Editing a nanobody against a HicA family toxin

The target was a type II toxin-antitoxin system HicA family toxin from Candidatus Accumulibacter: MTPPTVSNVEKFAKLRRALADMAGSANTSSRGFAALLREFGFCLRPPGGTGHVVVTHPAFMLGPDDEANYNGEHGKGNAIKRPYIKKFLKLVDSNKEALEGYLK

The starting nanobody, numbered straight along its chain rather than by an antibody scheme, was: QVQLQESGGGLVQAGGSLTLSCAVSGLTSDSFAMGWFRQAPGKEREFVAAINWQYGKSYYTDSVKGRFTISRDNAKNTVFLQMNSLKPEDTAVYYCAALDTRRSPRWTRPEEYAYWGQGTQVTVSS

Folding the sequences together gives this model.
């Protein structure tokens, strides 16, 4: 009996847990948050003068420009505010099936 | 070269159904969304529906939700728009389009689409 492949479902669950842990943390580094988003497959464009990072994903549409942005700390410190992390937690939950397929 | 060709348009009575097809060639990666747009006389081209090529997640404008279904068949390189419960206000030229999902976060804006078909006329009579 061959065990079921654990690739895409377990990979989503592992990454989602890491994101949820960050959302419960008092202090999450910008670098760590960006690395986790890249593990989900998000494409991050560097901030311009405003410090906001623009985000896309190859597997699903993100909302209007403002919904997929976060402030990446340009001139404002190296920590990501918890509401941005919670926004992305909701975003990955809303797109779970697309992310599970992408993460194979 | 990415090429898109629509078919299946025509004249249909209100309440009727029609299926549009879009034949797709020249795609070099799976990171595309395929969209349907429509343009009625005197109006700007408007978003109807979009589908992710690889994973199948779909989106609809509010006025077609529950009546239209976008789908794709990767083996045939074809995207479909099943249109049910058609109304006279659905009369338009329907266009198939493609965009690169890594470059464009919004799939509802026609200016984000790099490739377009020639359009197919759908006319819904009263």
């Amino acid at each position: 009996m061959t065990p079921p492949t654990v690739s895409n479902v377990e990979k989503f669950a592992k990454l989602r847990r890491a994101l949820a842990d960050m959302a419960g943390s008092a202090n999450t580094s910008s670098r760590g948050f960006a690395a986790l988003l890249r593990e989900f497959g998000f494409c991050l464009r560097p901030p311009g003068g405003t410090g906001h990072v623009v985000v896309t994903h190859p597997a699903f549409m993100l909302g209007p420009d403002d919904e997929a942005n976060y402030n990446g700390e340009h001139g404002k410190g190296n920590a990501i505010k918890r509401p941005y992390i919670k926004k992305f937690l909701k975003l990955v939950d809303s797109n779970k099936e697309a992310l599970e397929g992408y993460l194979k | 070269q990415v090429q898109l060709q629509e078919s299946g348009g025509g004249l249909v009575q209100a309440g009727g159904s029609l299926t549009l097809s879009c034949a797709v060639s020249g795609l070099t990666s799976d990171s595309f969304a395929m969209g349907w747009f429509r343009q009625a006389p005197g109006k700007e081209r408007e978003f109807v529906a979009a589908i992710n090529w690889q994973y199948g997640k779909s989106y609809y404008t509010d006025s077609v939700k529950g009546r239209f279904t976008i789908s794709r068949d990767n083996a045939k390189n074809t995207v479909f728009l099943q249109m049910n419960s058609l109304k006279p206000e659905d009369t338009a030229v329907y266009y198939c389009a493609a965009l690169d999902t890594r470059r464009s976060p919004r799939w509802t804006r026609p200016e984000e689409y790099a490739y377009w078909g020639q359009g197919t006329q759908v006319t819904v009579s009263s």

All the structures and binding outcomes here were estimated by computation, and none was measured.

Round 1. For binding to the target, changing arginine 102 to leucine in CDR3 was predicted to be about neutral. Arg102 had hydrogen-bonded to the target's Thr56 through its own backbone, so leucine could keep that bond. Leucine also packed against the target's Pro58, as did the binder's Tyr55, but the added contact brought no clear gain. The starting design remained the running best.

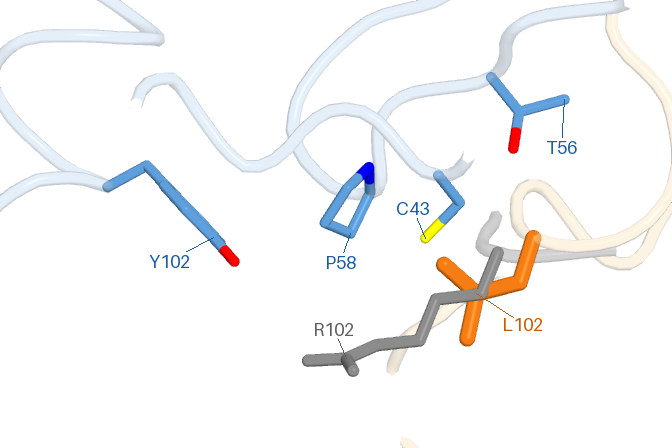
Arginine 102 to leucine, with the old side chain in gray, the new one in orange, and the target's Cys43, Thr56, Pro58 and Tyr102 in blue. Each close-up shows one of several predicted models, with close polar atoms joined by dashes; the discussion ignores those that don't recur across predictions.

Round 2. For the asparagine 52 to lysine variant, in CDR2, the predicted affinity declined. Asn52 had hydrogen-bonded to the backbone of the target's Pro58 and Ala59. A short amide suits an exposed stretch of main chain, and lysine was probably too long to take its place. The variant had no reliable pose, so we kept the starting design.

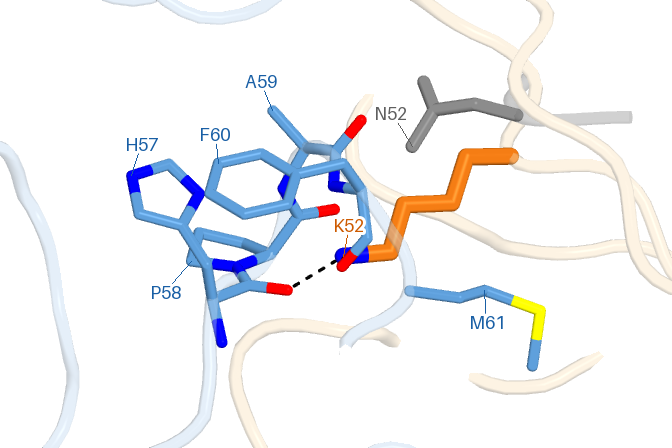
Asparagine 52 to lysine, beside the target's Pro58, Ala59 and Phe60.

Round 3. With serine 31 to asparagine, tyrosine 59 to valine and proline 105 to aspartate together, the predicted strength of binding shrank. Ser31, in CDR1, had made no lasting contact. But Tyr59, in CDR2, had lain against the target's Met61 and hydrogen-bonded to its backbone, and Pro105, in CDR3, had rested on the target's Thr56. Valine lacks tyrosine's reach and hydroxyl, while aspartate puts a charge where a nonpolar ring had been. Either could have hurt, but the edits were not separated and the binding arrangement was uncertain.

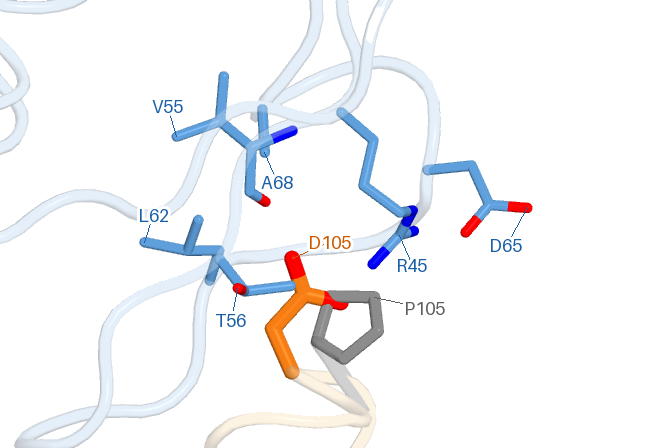
Proline 105 to aspartate, overlaid on the earlier design's pose, near the target's Arg45, Thr56 and Leu62.

Round 4. For binding, the combination of tyrosine 59 to phenylalanine, arginine 103 to aspartate and tryptophan 107 to methionine was predicted to be detrimental. Phenylalanine removed the hydroxyl that presumably bonded to the target's Met61 backbone. Aspartate reversed a CDR3 charge that had only grazed the target's Arg45. Methionine replaced a broad CDR3 ring that had covered the target's Ala59, Phe60 and Met61. No dependable complex emerged, and we could not assign the loss to any one edit.

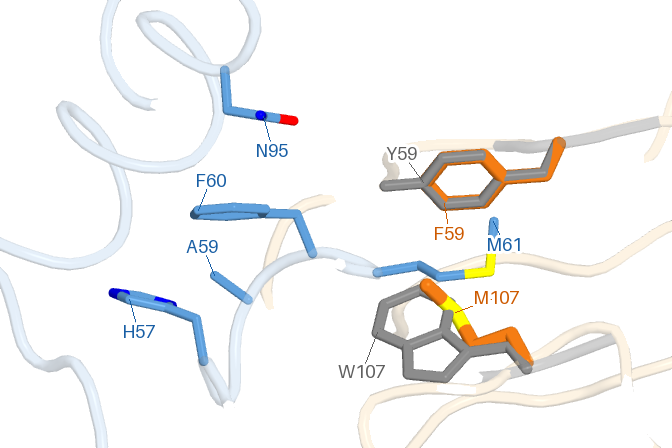
Tryptophan 107 to methionine and tyrosine 59 to phenylalanine, overlaid on the earlier design's pose, with the target's Ala59, Phe60 and Met61.

Round 5. For the lysine 57 to glutamine variant, the computed affinity fell. Lys57, in CDR2, had packed against the target's Phe60. Lysine offers an aromatic ring a long hydrocarbon stem and a positive tip, whereas glutamine is shorter and uncharged. Either difference may have mattered, though the new contacts could not be established.

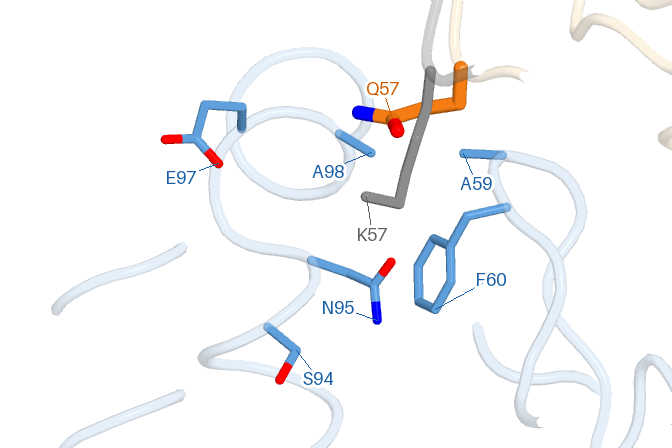
Lysine 57 to glutamine, near the target's Phe60, Ser94 and Asn95.

Round 6. On changing arginine 106 to tyrosine in CDR3, the expected strength of binding dropped. Arg106 had only brushed the target's Gly63, Pro64 and Asp65, and the variant could not be placed with confidence. A positive charge near that aspartate might have helped, but such faint contacts did not explain the result.

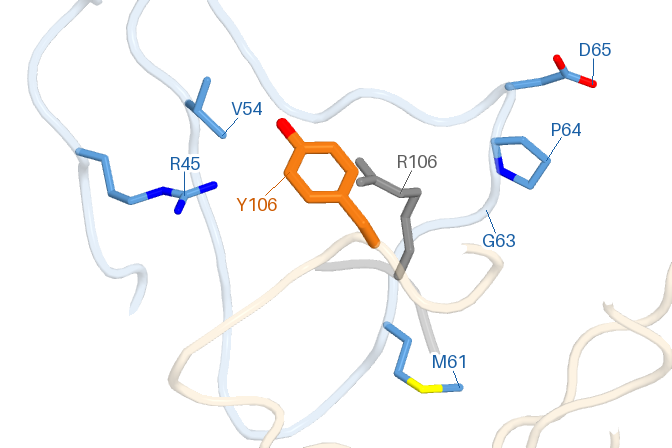
Arginine 106 to tyrosine, beside the target's Gly63, Pro64 and Asp65.

Round 7. For binding to the target, tyrosine 55 to lysine in CDR2 was predicted to be harmful. The binder's Tyr55 had leaned on the target's Ala59, Gly101 and Tyr102, an uncharged patch where a loop meets a helix. Lysine gave no trustworthy pose, perhaps because that patch offered nothing to balance its charge.

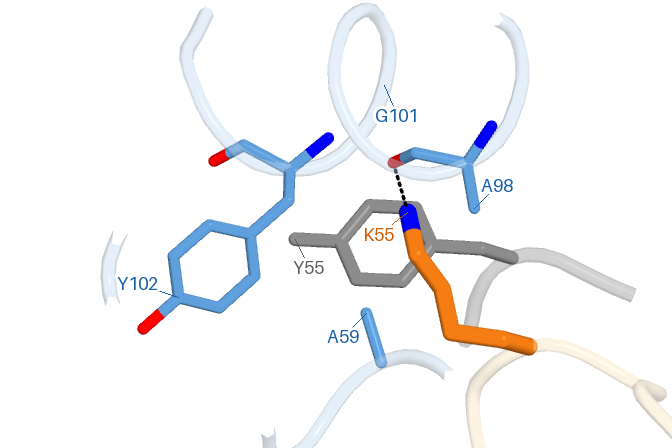
Tyrosine 55 to lysine, facing the target's Ala59, Ala98, Gly101 and Tyr102.

Round 8. For the tyrosine 55 to arginine variant, the modelled affinity declined too. Arginine's flat tip can stack on a ring such as the target's Tyr102, yet this complex was also poorly defined. Taken with the lysine result, this suggested that a long, positive side chain suited the patch badly.

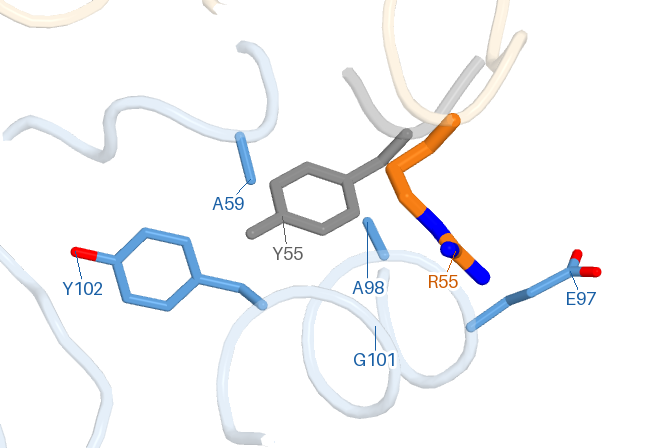
Tyrosine 55 to arginine, facing the target's Ala59, Ala98 and Tyr102.

Round 9. With proline 105 to valine alone, the predicted strength of binding shrank. Valine is nonpolar and similar in size, so it might have packed on the target's Thr56 as proline had, but no convincing pose was found. Proline also restricts the backbone, and its ring may have held CDR3 in a shape that fitted the target.

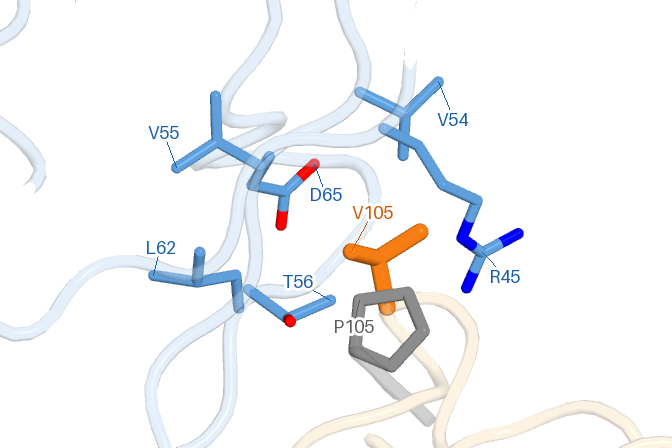
Proline 105 to valine, near the target's Thr56 and Leu62.

Round 10. For binding, serine 31 to asparagine, arginine 102 to serine and tryptophan 107 to tyrosine were together predicted to be detrimental. Ser31 had no steady partner, Arg102 had bonded to the target's Thr56 through its backbone, and Trp107 had covered the target's Ala59, Phe60 and Met61. The variant carried less bulk at both CDR3 positions, but its placement was uncertain and no single edit could be blamed.

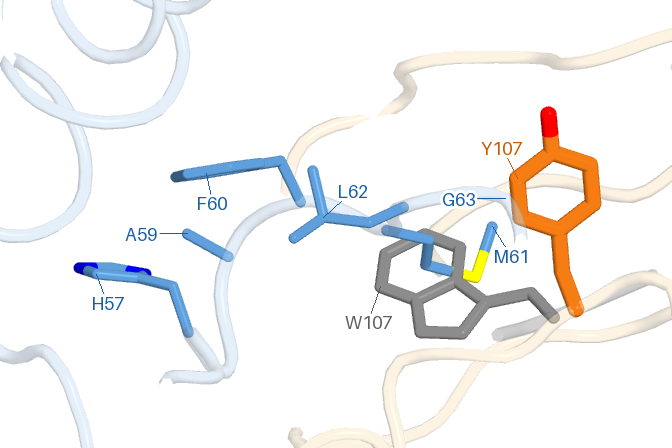
Tryptophan 107 to tyrosine, with the target's Ala59, Phe60, Met61 and Leu62.

Round 11. For the asparagine 52 to phenylalanine variant, the predicted affinity went down. A phenyl ring cannot make the hydrogen bonds that Asn52 had made to the backbone of the target's Pro58 and Ala59, and the complex was left unresolved. Like lysine before it, phenylalanine was probably too large for this spot. The starting design was still the running best.

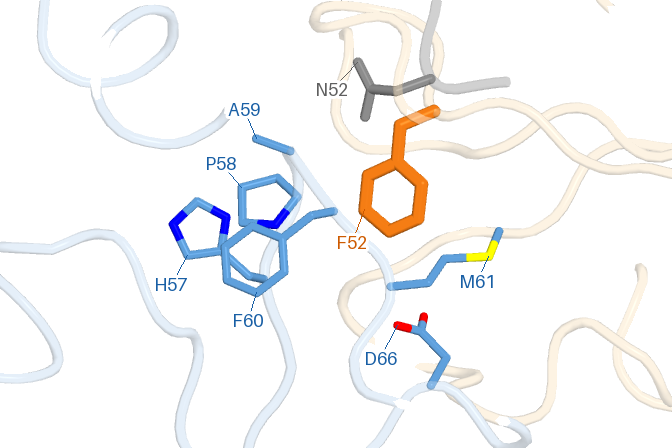
Asparagine 52 to phenylalanine, beside the target's Pro58, Ala59 and Met61.

Round 12. With threonine 101 to valine, arginine 102 to leucine and serine 104 to alanine, all in CDR3, the predicted strength of binding grew. Valine gave up threonine's hydrogen bond to the backbone of the target's Pro58 but still packed on that residue. Leu102 kept the backbone bond to the target's Thr56 and, along with the binder's Tyr55, came to rest on Pro58 too. Ser104 had hardly reached Thr56, and alanine made no steady contact. The binder's Asn52 lost its bond to the target's Ala59.

So the design traded hydrogen bonds for a more nonpolar surround at Pro58, which plausibly suited the proline's hydrocarbon ring. Leucine alone had been neutral, so the gain seemed to need at least one of the other edits. All three were carried forward in the new running best.

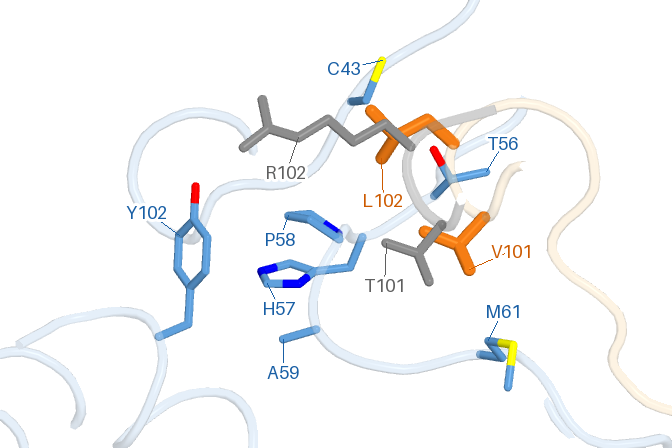
Arginine 102 to leucine and threonine 101 to valine, around the target's Thr56, His57 and Pro58.

Round 13. For binding, tyrosine 55 to arginine, tyrosine 59 to glutamine and proline 105 to phenylalanine were together predicted to be severely detrimental. In the running best, Tyr55 had packed on the target's Pro58, Ala59 and Tyr102, and Tyr59 had held the target's Met61. Pro105 had touched the target's Thr56 and Leu62, with a backbone-to-backbone hydrogen bond to the latter. The variant disturbed all of these sites and had no credible pose. Arginine 55 had already fared poorly alone, but its share here was unknown.

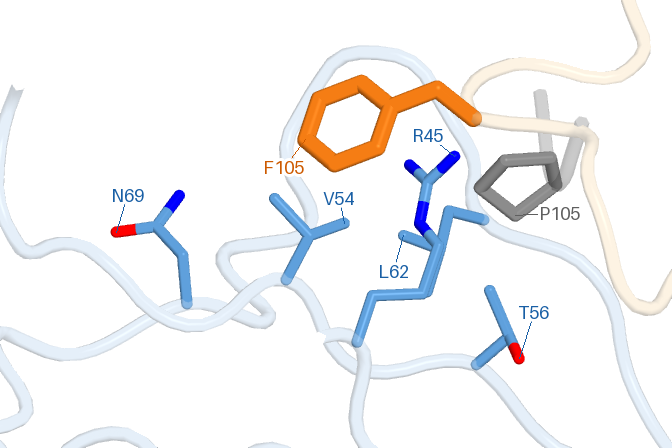
Proline 105 to phenylalanine, overlaid on the earlier design's pose, near the target's Arg45, Thr56 and Leu62.

Round 14. For the tryptophan 107 to tyrosine variant, the predicted affinity improved. In the running best, Trp107 had lain along the target's Met61, Leu62 and Gly63 and hydrogen-bonded to the Leu62 backbone. Tyrosine kept that packing and bonded to Leu62 through its own backbone, while the binder's Leu102 gained a backbone bond to the target's Arg45. The smaller ring may have let CDR3 settle more comfortably. This edit had been part of a losing set in round 10, with different companions and a different parent. Now it joined the running best.

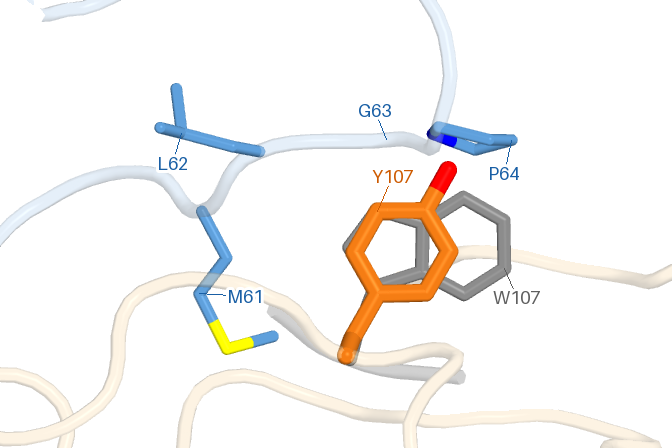
Tryptophan 107 to tyrosine, along the target's Met61, Leu62, Gly63 and Pro64.

Round 15. With valine 101 to alanine, leucine 102 to tryptophan and tyrosine 107 to leucine, the computed strength of binding shrank sharply. Val101 had packed on the target's Pro58 and Met61, Leu102 on Pro58, and Tyr107 on Met61 through Gly63. The replacements were all hydrophobic, yet the variant found no secure placement. Size and shape therefore seemed to matter as well, although we could not tell which edit cost most.

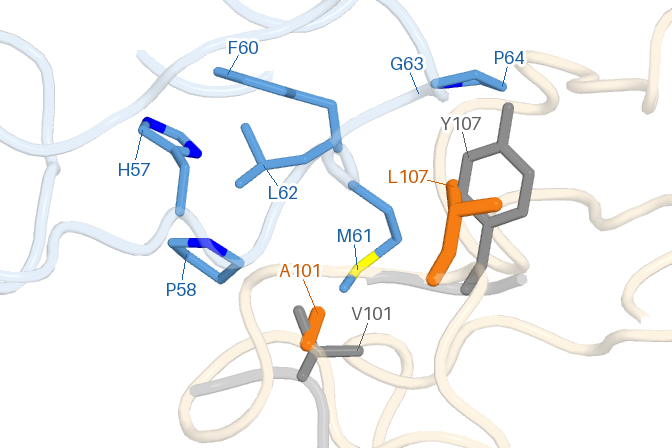
Tyrosine 107 to leucine and valine 101 to alanine, near the target's Pro58, Met61 and Leu62.

Round 16. For binding to the target, tyrosine 107 to threonine was predicted to be highly detrimental. Threonine still touched the target's Met61 and hydrogen-bonded to the Leu62 backbone, but no longer packed on Leu62 or Gly63. Elsewhere, the binder's Lys57 lost a hydrogen bond to the target's Asn95, Val101 left Met61, and Leu102 lost its bond to Arg45. New packing of the binder's Asn52 on Met61, and of Tyr55 on the target's Ala98 and Gly101, did not make up for this. Threonine was probably too small to span the loop as a ring had.

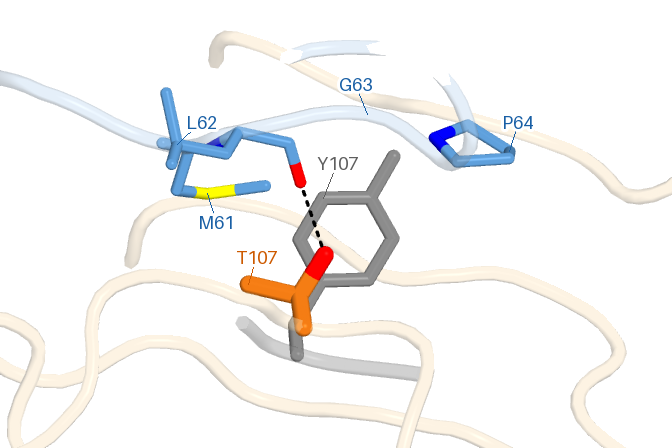
Tyrosine 107 to threonine, along the target's Met61, Leu62 and Gly63.

Round 17. For the tyrosine 55 to serine variant, the predicted affinity improved. Tyr55 had packed on the target's Pro58, Ala59 and Tyr102. Serine stayed against Ala59, hydrogen-bonded to its backbone and also touched the target's Ala98. The binder's Thr108 gained contact with the target's Pro64, while Leu102 lost its bond to Arg45. A small, neutral hydroxyl apparently fitted close to the target's main chain, in a way that lysine and arginine probably could not. This variant became the running best.

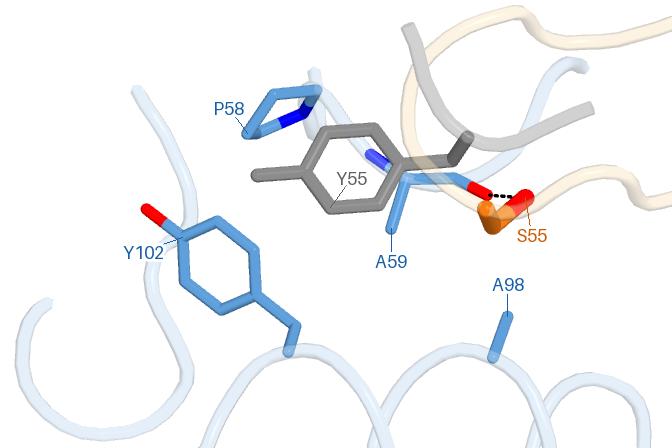
Tyrosine 55 to serine, with the target's Pro58, Ala59, Ala98 and Tyr102.

That was the best design overall, carrying Ser55, Val101, Leu102, Ala104 and Tyr107. Its interface was modelled with confidence, and it was predicted to bind far better than the start. Its sequence was: QVQLQESGGGLVQAGGSLTLSCAVSGLTSDSFAMGWFRQAPGKEREFVAAINWQSGKSYYTDSVKGRFTISRDNAKNTVFLQMNSLKPEDTAVYYCAALDVLRAPRYTRPEEYAYWGQGTQVTVSS

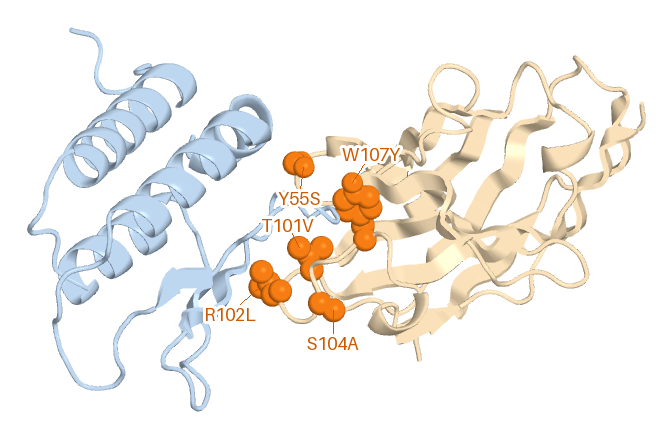
The whole final complex, with the target in pale blue, the binder in pale orange and the side chains that differ from the start as orange spheres.

So what did this target want? The predictions favored a binder that followed the stretch from Thr56 to Asp66, hydrogen-bonding to its backbone and covering Pro58, Met61 and Leu62. In CDR2, that meant short polar side chains, Asn52 and Ser55, at the backbone of the target's Pro58 and Ala59. It also meant Tyr59, whose ring and hydroxyl suited the target's Met61, and a long Lys57, which in the final design bonded to Ser94 and Asn95 on a target helix.

In CDR3, the predictions favored medium-sized nonpolar side chains around the target's Pro58, namely Val101 and Leu102, although these succeeded only as a set with Ala104. They favored keeping Pro105 against the target's Thr56 and Leu62, and Arg106, which ended up bonded to the backbone of the target's Gly63 and Asp66. Position 107 did best with an aromatic ring across the target's Met61 to Gly63, and tyrosine outdid tryptophan when compared directly. The things to avoid, on these predictions, were bulk at binder position 52, a long positive side chain at 55, a small one at 107, and giving up Lys57, Pro105 or Arg106.